# Substitutions in a nanobody designed against an S4 domain protein

The target is an RNA-binding S4 domain-containing protein from Oscillospiraceae: MERISVKITTEYIKLDSLLKFAGIAETGGHAKEIVQEGDCLVNGETCTQRGKKIRPGDEVTVGDYVLEVSHGH

The starting binder is a nanobody (VHH): QVQLQESGGGLVQAGSSLRLACAATGSLDGLITIGWYRQAPGKQRGMVAIINDRDISAYADSVKGRFTISRDNAKNTVYLQMNSLKPEDTATYYCHANLEVLVGGRPVNVHYWGQGTQVTVSS

In silico complex, binder last:
């Protein structure tokens, strides 16, 4: 498992946008497929909502990655 | 067409700081991410830090709390401030940009790499 620290400057980032930012999905369509097929865990629970709001303190697990989201600046 | 030019590498002692700069020429329209990867001899190239046009950033766990990525949009330049350098940080550091552009009306991701700058950290 590779851990990546993601720092957001907003209140949240949508799950599909997070996957696109991290390079796990190249396109919004690819991100949608990953999420809707149940390949994402948000705080350890399967999430199929591509628009799920990911906030500071959340963890997203997808494939071999763990994305730890926190507040930046 | 985008070109990326790294600068700021060098030989330093452990515990020192360096600041890398990546100057981009050409249009960054469609920017998904820009940032830094590194590769040491015998290792795979790995993400160090990336940032997008909304200042969302990501860091590899090994550099968290020591490195800071930032952008100067007026100069089309991305910086990596590297503090508390360790011998394990020794690598060639590459600037990378991922852009979404239209080719024949279709969105396509295009990846650009700089030539790299050497960072060597001695104990």
């Amino acid at each position: 498992m590779e851990r990546i620290s993601v720092k957001i400057t907003t209140e949240y980032i949508k799950l599909d946008s997070l996957l696109k930012f991290a390079g796990i999905a190249e396109t919004g369509g690819h991100a949608k497929e990953i999420v809707q097929e149940g390949d994402c865990l948000v705080n350890g629970e399967t999430c199929t909502q591509r628009g799920k709001k990911i906030r500071p303190g959340d963890e997203v697990t997808v494939g071999d990655y763990v994305l730890e989201v926190s507040h930046g600046h | 067409q985008v070109q990326l030019q790294e600068s700021g590498g060098g030989l330093v002692q452990a515990g020192s700081s360096l600041r890398l700069a990546c100057a981009a020429t050409g249009s960054l329209d469609g920017l998904i991410t820009i940032g830094w990867y590194r590769q040491a001899p015998g290792k795979q190239r790995g993400m160090v830090a990336i940032i997008n046009d909304r200042d969302i950033s990501a860091y590899a766990d090994s550099v968290k709390g020591r490195f800071t990525i930032s952008r100067d949009n007026a100069k089309n330049t991305v910086y990596l401030q590297m503090n508390s350098l360790k011998p394990e940080d020794t690598a060639t550091y590459y600037c990378h940009a991922n852009l979404e552009v239209l080719v024949g009306g279709r969105p396509v991701n295009v990846h650009y790499w700089g030539q790299g700058t050497q960072v060597t950290v001695s104990s």

Numbering runs sequentially along each chain and does not follow an antibody scheme. All structures here are computed, as is every verdict on whether binding gains, loses or stays level; nothing is measured.

The site combines the target's N-terminal strand, R3 to I8, with a helix carrying K20 and F21 and the nearby loop residue E26. Binder residues 57, 59 and 61 run alongside the strand, making backbone hydrogen bonds to target K7, S5 and R3. Target F21 is surrounded by binder T33 from CDR1 and I50, N52, I56 and A58 from CDR2. From the framework, M47 rests on target I4 and K64 forms a salt bridge with target E68. In CDR3, E100 pairs with target K20, while N109 and H111 hydrogen-bond to target E26. Each step makes one substitution in the running best, initially the starting nanobody.

Step 1. A58F enlarges a CDR2 alanine whose methyl group sits against target V6 and F21. The substitution is predicted to impair binding severely, and the variant cannot be placed reliably on the target. With the binder's backbone held close to the target strand, there is probably no room for a phenyl ring, however well it suits the hydrophobic surroundings. A58 stays.

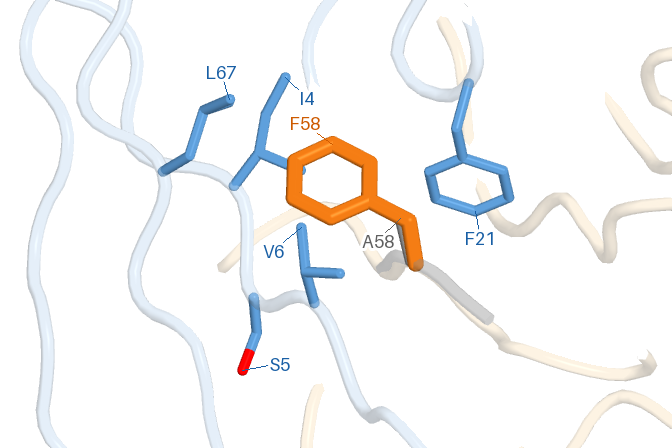
A58F laid onto the earlier design's pose near target V6 and F21, with the old side chain gray, the new one orange and target residues blue. Dashes in these pictures mark polar contacts in a single prediction; the discussion ignores those that don't recur across predictions.

Step 2. Y59K replaces a CDR2 tyrosine that pairs its backbone with target S5 and lays its side chain against target K7. Predicted binding suffers badly. The backbone bond survives, but the packing is gone, the new lysine sits near the like charge of K7, and binder K64 loses its salt bridge to target E68. Lost packing and added repulsion probably both contribute, and the tyrosine is kept.

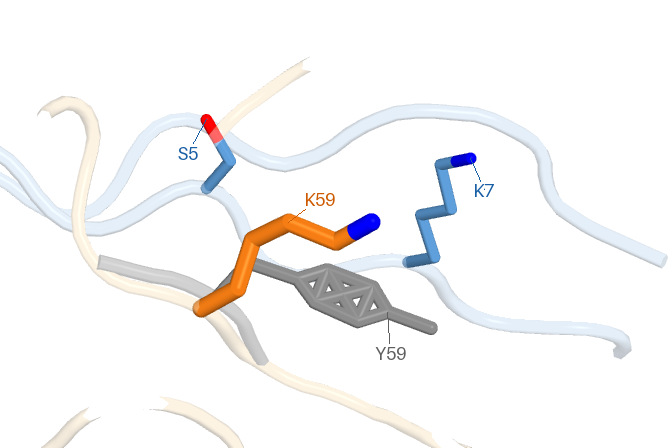
Y59K beside target S5 and K7.

Step 3. Next is S57Q, at a CDR2 serine that makes a backbone-to-backbone hydrogen bond with target K7. Binding rises, according to the model. The glutamine makes the same bond and adds no steady contact, so the interface offers no clear explanation for the gain. Q57 is carried into the new running best.

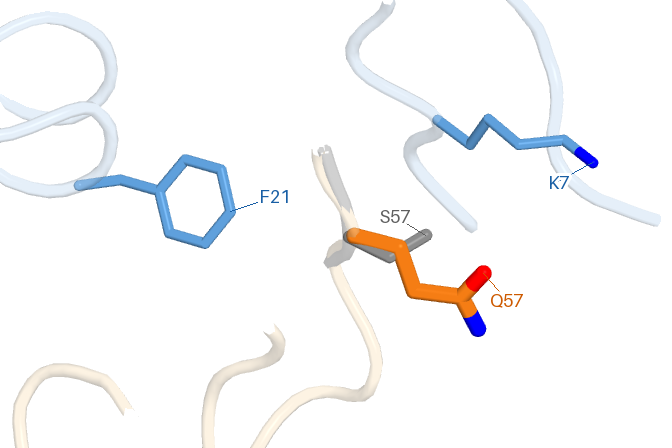
S57Q with target K7 and F21.

Step 4. A58Y puts a tyrosine in place of the alanine that touches target V6 and F21. In this variant, predicted recognition of the target is far poorer, and again no dependable binding pose emerges. Tyrosine has all the bulk of phenylalanine plus a hydroxyl, so the same shortage of space is the likely cause. The alanine remains.

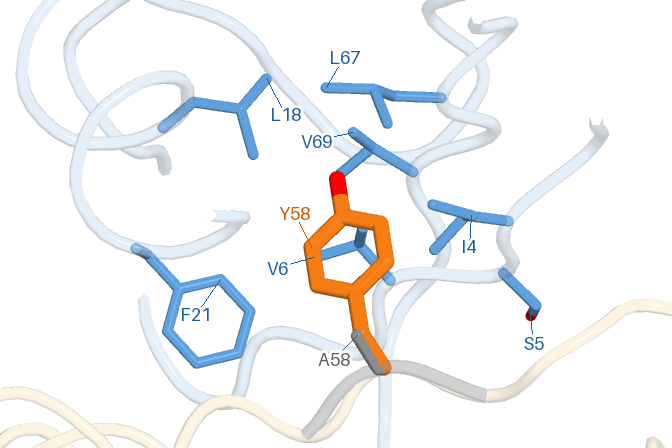
A58Y laid onto the earlier design's pose, among target residues including V6, L18, F21 and L67.

Step 5. I56L moves the branch point of a CDR2 side chain that nestles against target I8 and F21. With it, the binder is expected to bind much less tightly. Leucine still reaches both residues, but the hydrogen bond between binder residue 54 and target T9 disappears. The β-branched isoleucine may hold this part of the loop in a shape that an equally hydrophobic isomer does not support. I56 is retained.

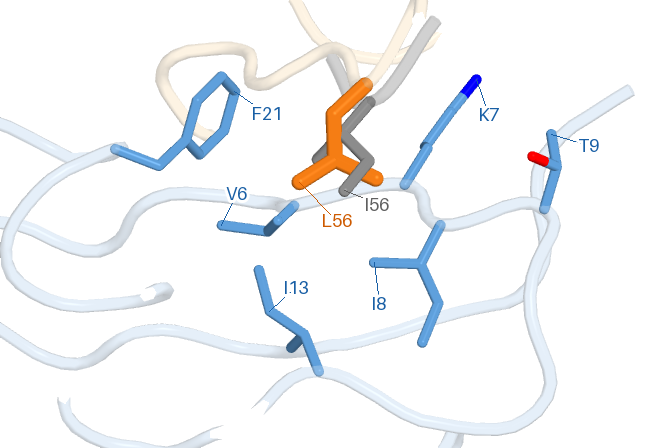
I56L near target I8, T9 and F21.

Step 6. Q57L exchanges the glutamine, whose backbone bonds to target K7, for a hydrophobic residue of similar size. The result is a much weaker binder by prediction, with no trustworthy placement on the target. There are therefore no new contacts to interpret, although the two polar residues tried here both fare far better. The running best keeps Q57.

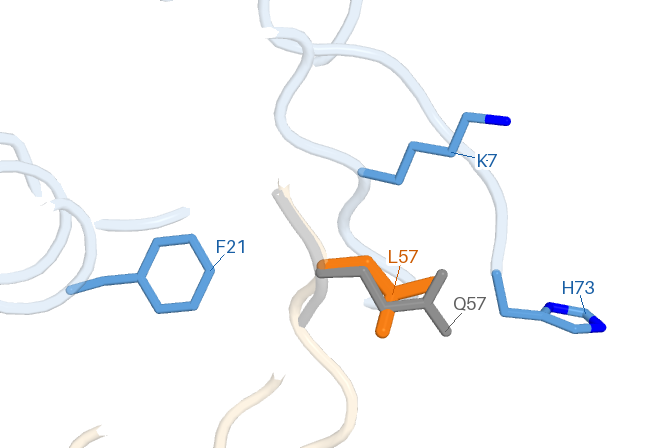
Q57L with target K7, F21 and H73.

Step 7. I51F enlarges a CDR2 isoleucine that only grazes target F21. The substitution is computed to impair binding heavily, and the model cannot settle on a complex. In nanobodies this side chain usually points into the domain beneath CDR2, so a ring may distort the support for its neighbours I50 and N52, which do lie against F21. It is not adopted.

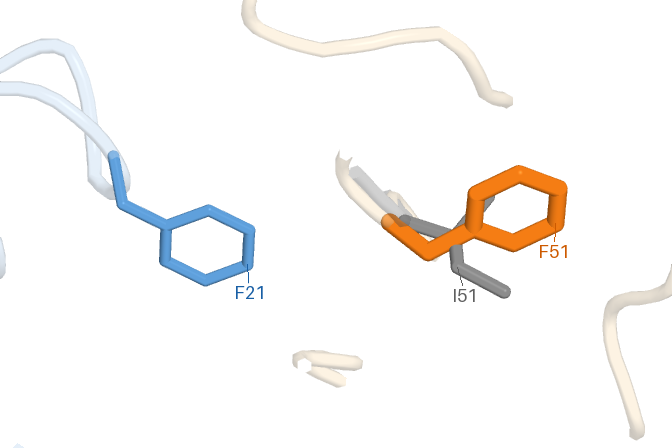
I51F and target F21.

Step 8. N109S shortens a CDR3 asparagine that, in the running best, leans on target E26 without a steady hydrogen bond. Predicted binding improves. The serine keeps that packing and hydrogen-bonds to E26, and in CDR1 binder I32 now meets target K20. A short hydroxyl side chain may fit the acidic loop better and let the neighbouring binder loops settle closer. S109 joins Q57 in the running best.

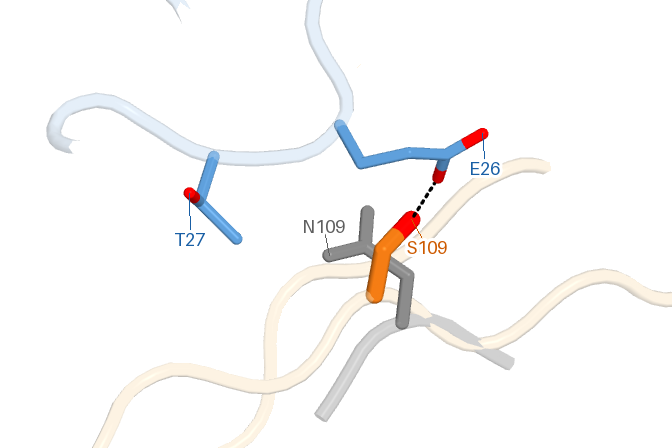
N109S beside target E26 and T27.

Step 9. Y59E puts an acid in place of the tyrosine that bonds to the backbone of target S5 and lies against target K7. Binding drops in the model. The backbone bond persists, but the glutamate neither packs against K7 nor forms a salt bridge with it, and binder K64 slips off S5. The loss is smaller than with lysine, which is consistent with charge playing a part, yet an opposite charge does not make up for the ring. Y59 stays.

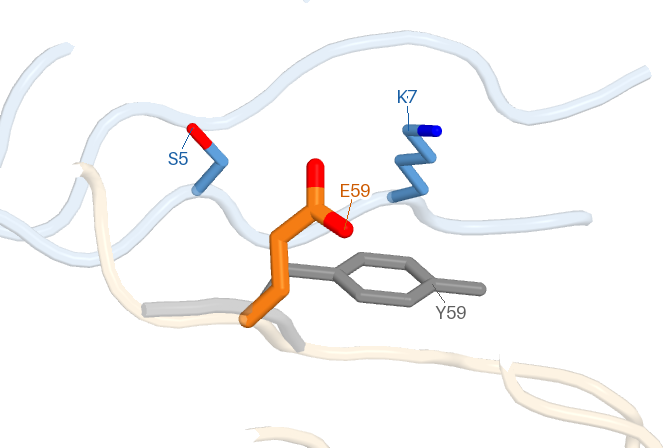
Y59E with target S5 and K7.

Step 10. R54Y changes a CDR2 arginine whose contact is a backbone hydrogen bond to target T9. Predicted recognition of the target is intact. Tyrosine makes the same bond and nothing more, which suggests that the side chain has little part in this interface. With no gain, the running best keeps R54.

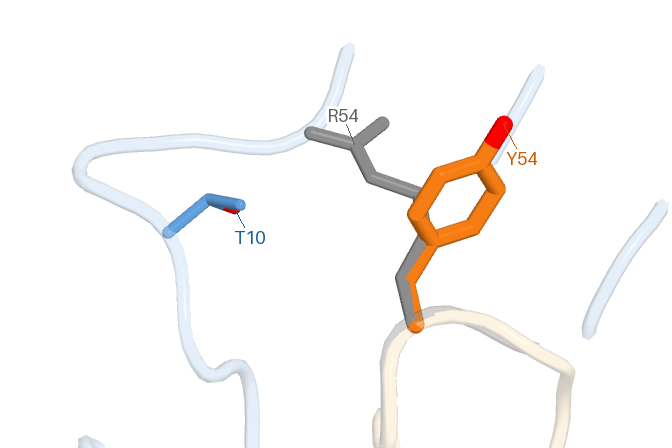
R54Y near target T10.

Step 11. Y59Q offers a neutral polar side chain where the tyrosine pairs with target S5 and covers target K7. The binder is expected to bind less tightly. Once more the backbone bond holds and the K7 packing goes; binder I32 also leaves target K20, and binder K64 leaves S5. Since positive, negative and neutral replacements all lose ground, the common cause is probably the missing flat ring against the aliphatic stem of K7. The tyrosine is retained.

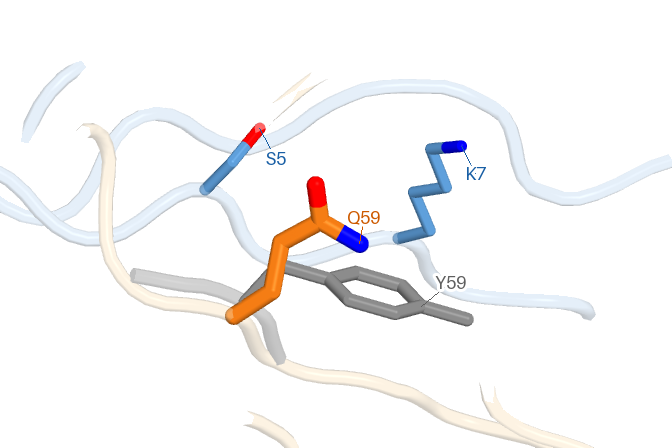
Y59Q alongside target S5 and K7.

Step 12. R54D reverses the charge of the residue that hydrogen-bonds through backbone to target T9. The modelled variant binds about as well as the running best, and the bond is preserved. Indifference to a charge reversal argues that the arginine has no important electrostatic partner on the target. The substitution is not carried forward.

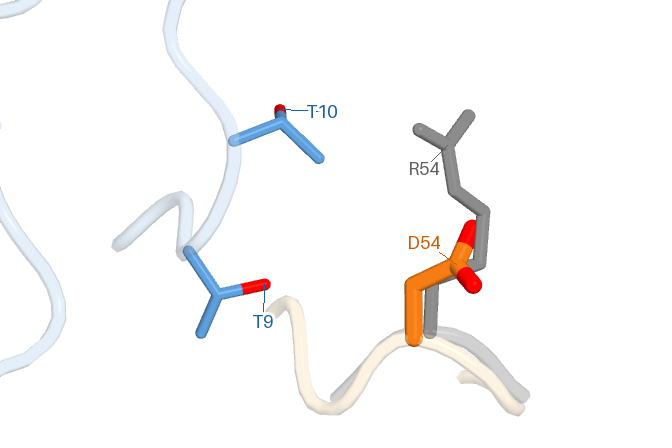
R54D near target T9 and T10.

Step 13. I51V trims one carbon from the isoleucine that brushes target F21. This leaves predicted binding essentially where it was, and valine is just as marginal a contact for F21. Set beside the phenylalanine result, it suggests a structural position that accepts a slightly smaller β-branched residue but not a bulky ring. I51 remains.

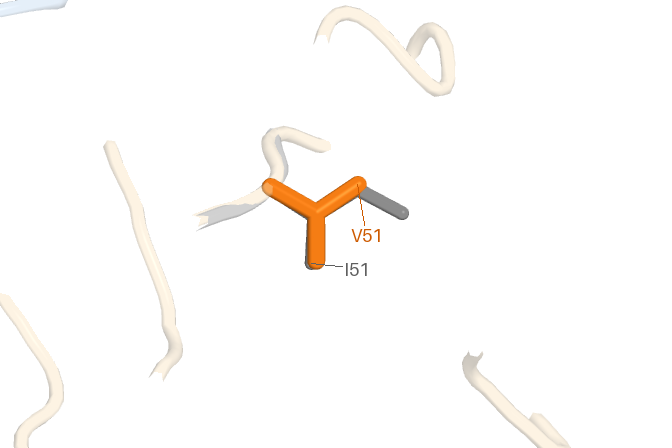
I51V, with no target residue close enough to be drawn.

Step 14. Q57L is tested again, now with S109 present, at the glutamine whose backbone pairs with target K7. Predicted binding suffers badly. This time there is a pose to inspect: leucine keeps the K7 bond and touches the target's C-terminal H73, while binder residue 54 loses its bond to target T9. As with I56L, a large loss coincides with the loss of that bond, so a disturbed CDR2 loop is a plausible cause. Q57 stays.

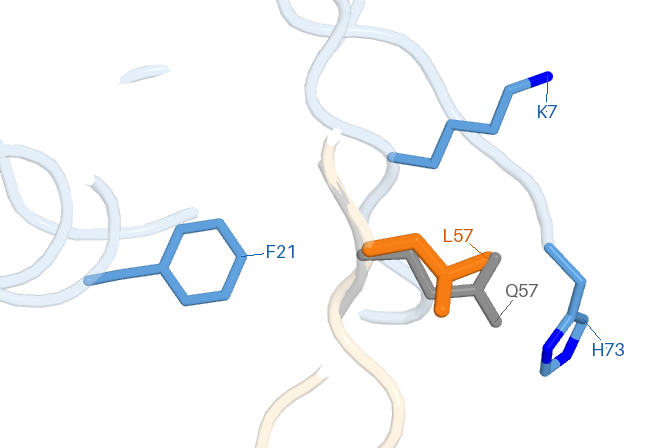
Q57L in the S109 background, with target K7, F21 and H73.

Step 15. N98R lengthens a CDR3 asparagine that has no consistent contact with the target. Binding rises, by the model's estimate. The arginine hydrogen-bonds to the backbone of target K20, A25 and E26 and forms a salt bridge with E26. Binder S109 gives up its packing on E26 and gains a bond to that residue's backbone. Where a helix ends, backbone carbonyls are often left without partners, and a long side chain tipped with a guanidinium group is well suited to reach both them and a nearby carboxylate. That probably accounts for the gain, and R98 enters the running best.

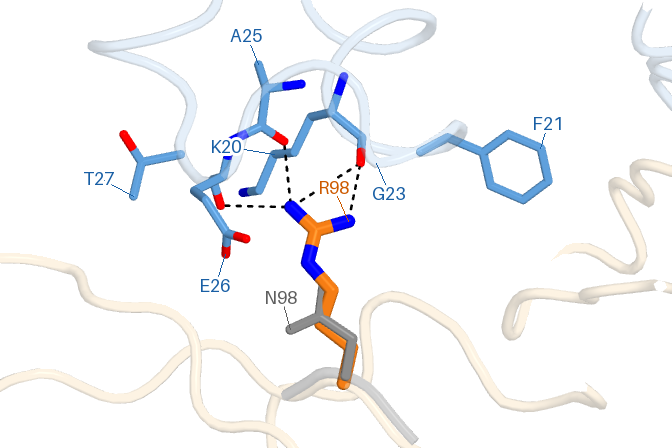
N98R among target residues including K20, A25 and E26.

Step 16. R54S puts a small polar residue at the position with the backbone bond to target T9. In this variant, computed recognition of the target is about the same. The bond remains with most of the side chain removed, as one would expect if only the main chain is needed. The running best is unchanged.

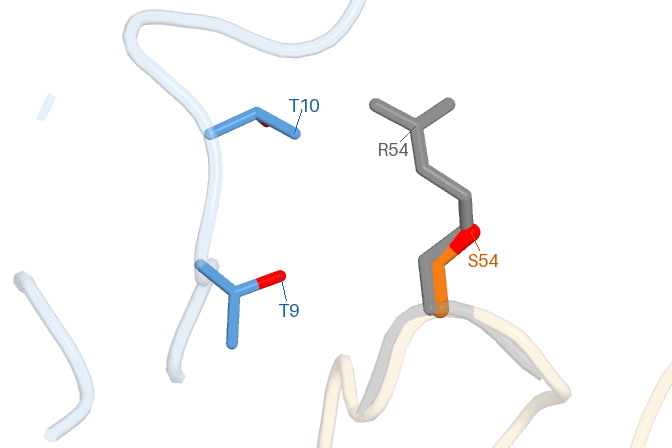
R54S next to target T9 and T10.

Step 17. R54I tries a branched hydrophobic residue in place of the same arginine, again at the bond to target T9. The binder is expected to bind about as tightly. Isoleucine keeps the bond and finds no additional packing. Aromatic, acidic, small polar and aliphatic residues all behave alike here, so this side chain probably faces solvent. R54 stays.

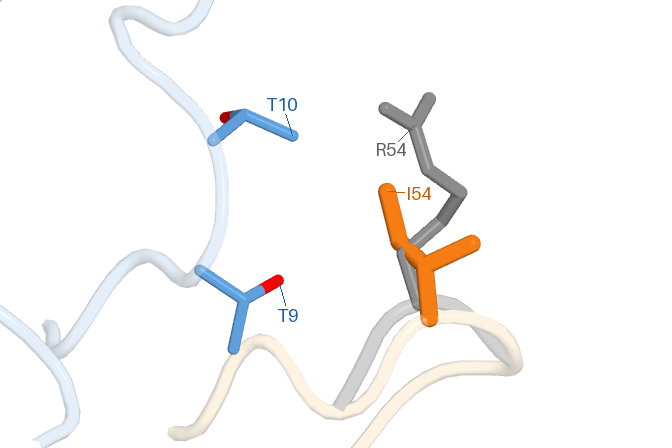
R54I next to target T9 and T10.

Step 18. A58G removes the methyl group that, in the running best, rests on target F21. The variant is predicted to bind much like its parent. Glycine makes only glancing contact with target S5, V6 and F21, so the methyl appears to contribute little. Together with the two aromatic variants, this suggests that the main requirement at 58 is to be small. The alanine is kept.

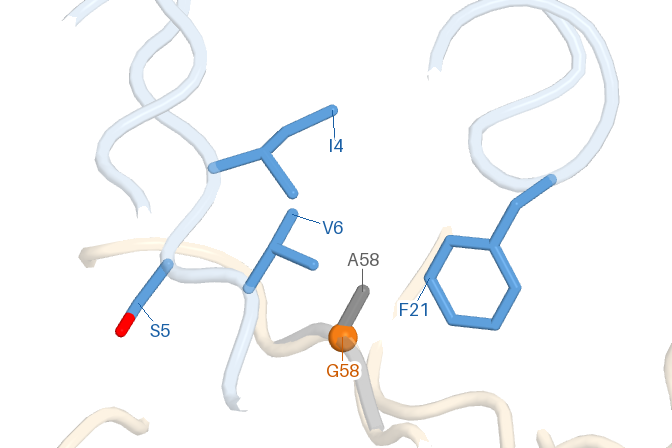
A58G near target S5, V6 and F21.

Step 19. Q57S restores the original serine at the position that pairs with the backbone of target K7, now with R98 and S109 present. The reversion does not appreciably move predicted binding, and the backbone bond is unchanged. The advantage of glutamine in step 3 thus either depends on the background or is less firm than it first appears; the contacts do not say which. Q57 remains.

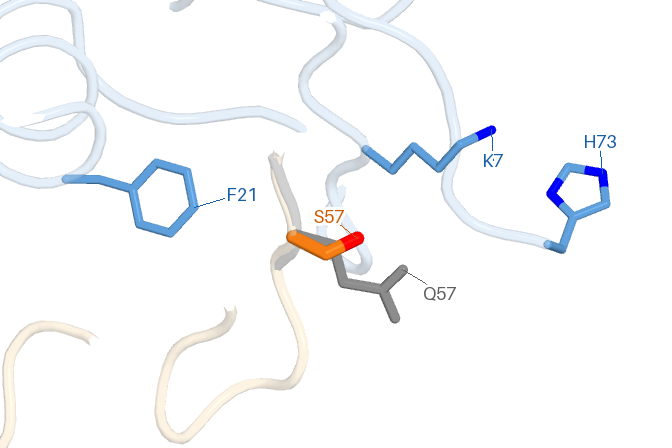
Q57S with target K7, F21 and H73.

The best design overall is S57Q/N98R/N109S, which has a confidently modelled interface and is predicted to bind far better than the starting nanobody: QVQLQESGGGLVQAGSSLRLACAATGSLDGLITIGWYRQAPGKQRGMVAIINDRDIQAYADSVKGRFTISRDNAKNTVYLQMNSLKPEDTATYYCHARLEVLVGGRPVSVHYWGQGTQVTVSS

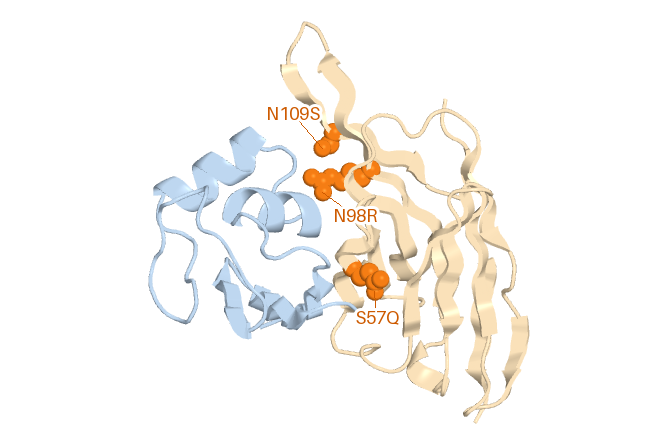
The whole final complex, with the target pale blue, the binder pale orange and the side chains that differ from the start as orange spheres.

The predictions favor a binder that pairs its backbone with the target's N-terminal strand and fits closely around F21. Along this stretch they favor isoleucine at binder position 56 against target I8 and F21, a polar glutamine or serine at 57, alanine or glycine at 58, and tyrosine at 59 against target K7. Position 51 takes isoleucine or valine. Position 54 accepts every side chain tried, each of which preserves the bond to target T9.

At the target's helix end and E26 loop, the predictions favor hydrogen-bond donors from CDR3: a long, positive arginine at 98 and a short serine at 109. Binder T33, I50 and N52 around target F21, the framework contacts of M47, D61 and K64, and CDR3 residues E100 and H111 also form part of the final interface, but their preferences are untested. The changes to avoid, on these predictions, are aromatic bulk at 51 or 58, leucine at 56 or 57, and trading the ring at 59 for a flexible polar side chain, above all a lysine next to target K7.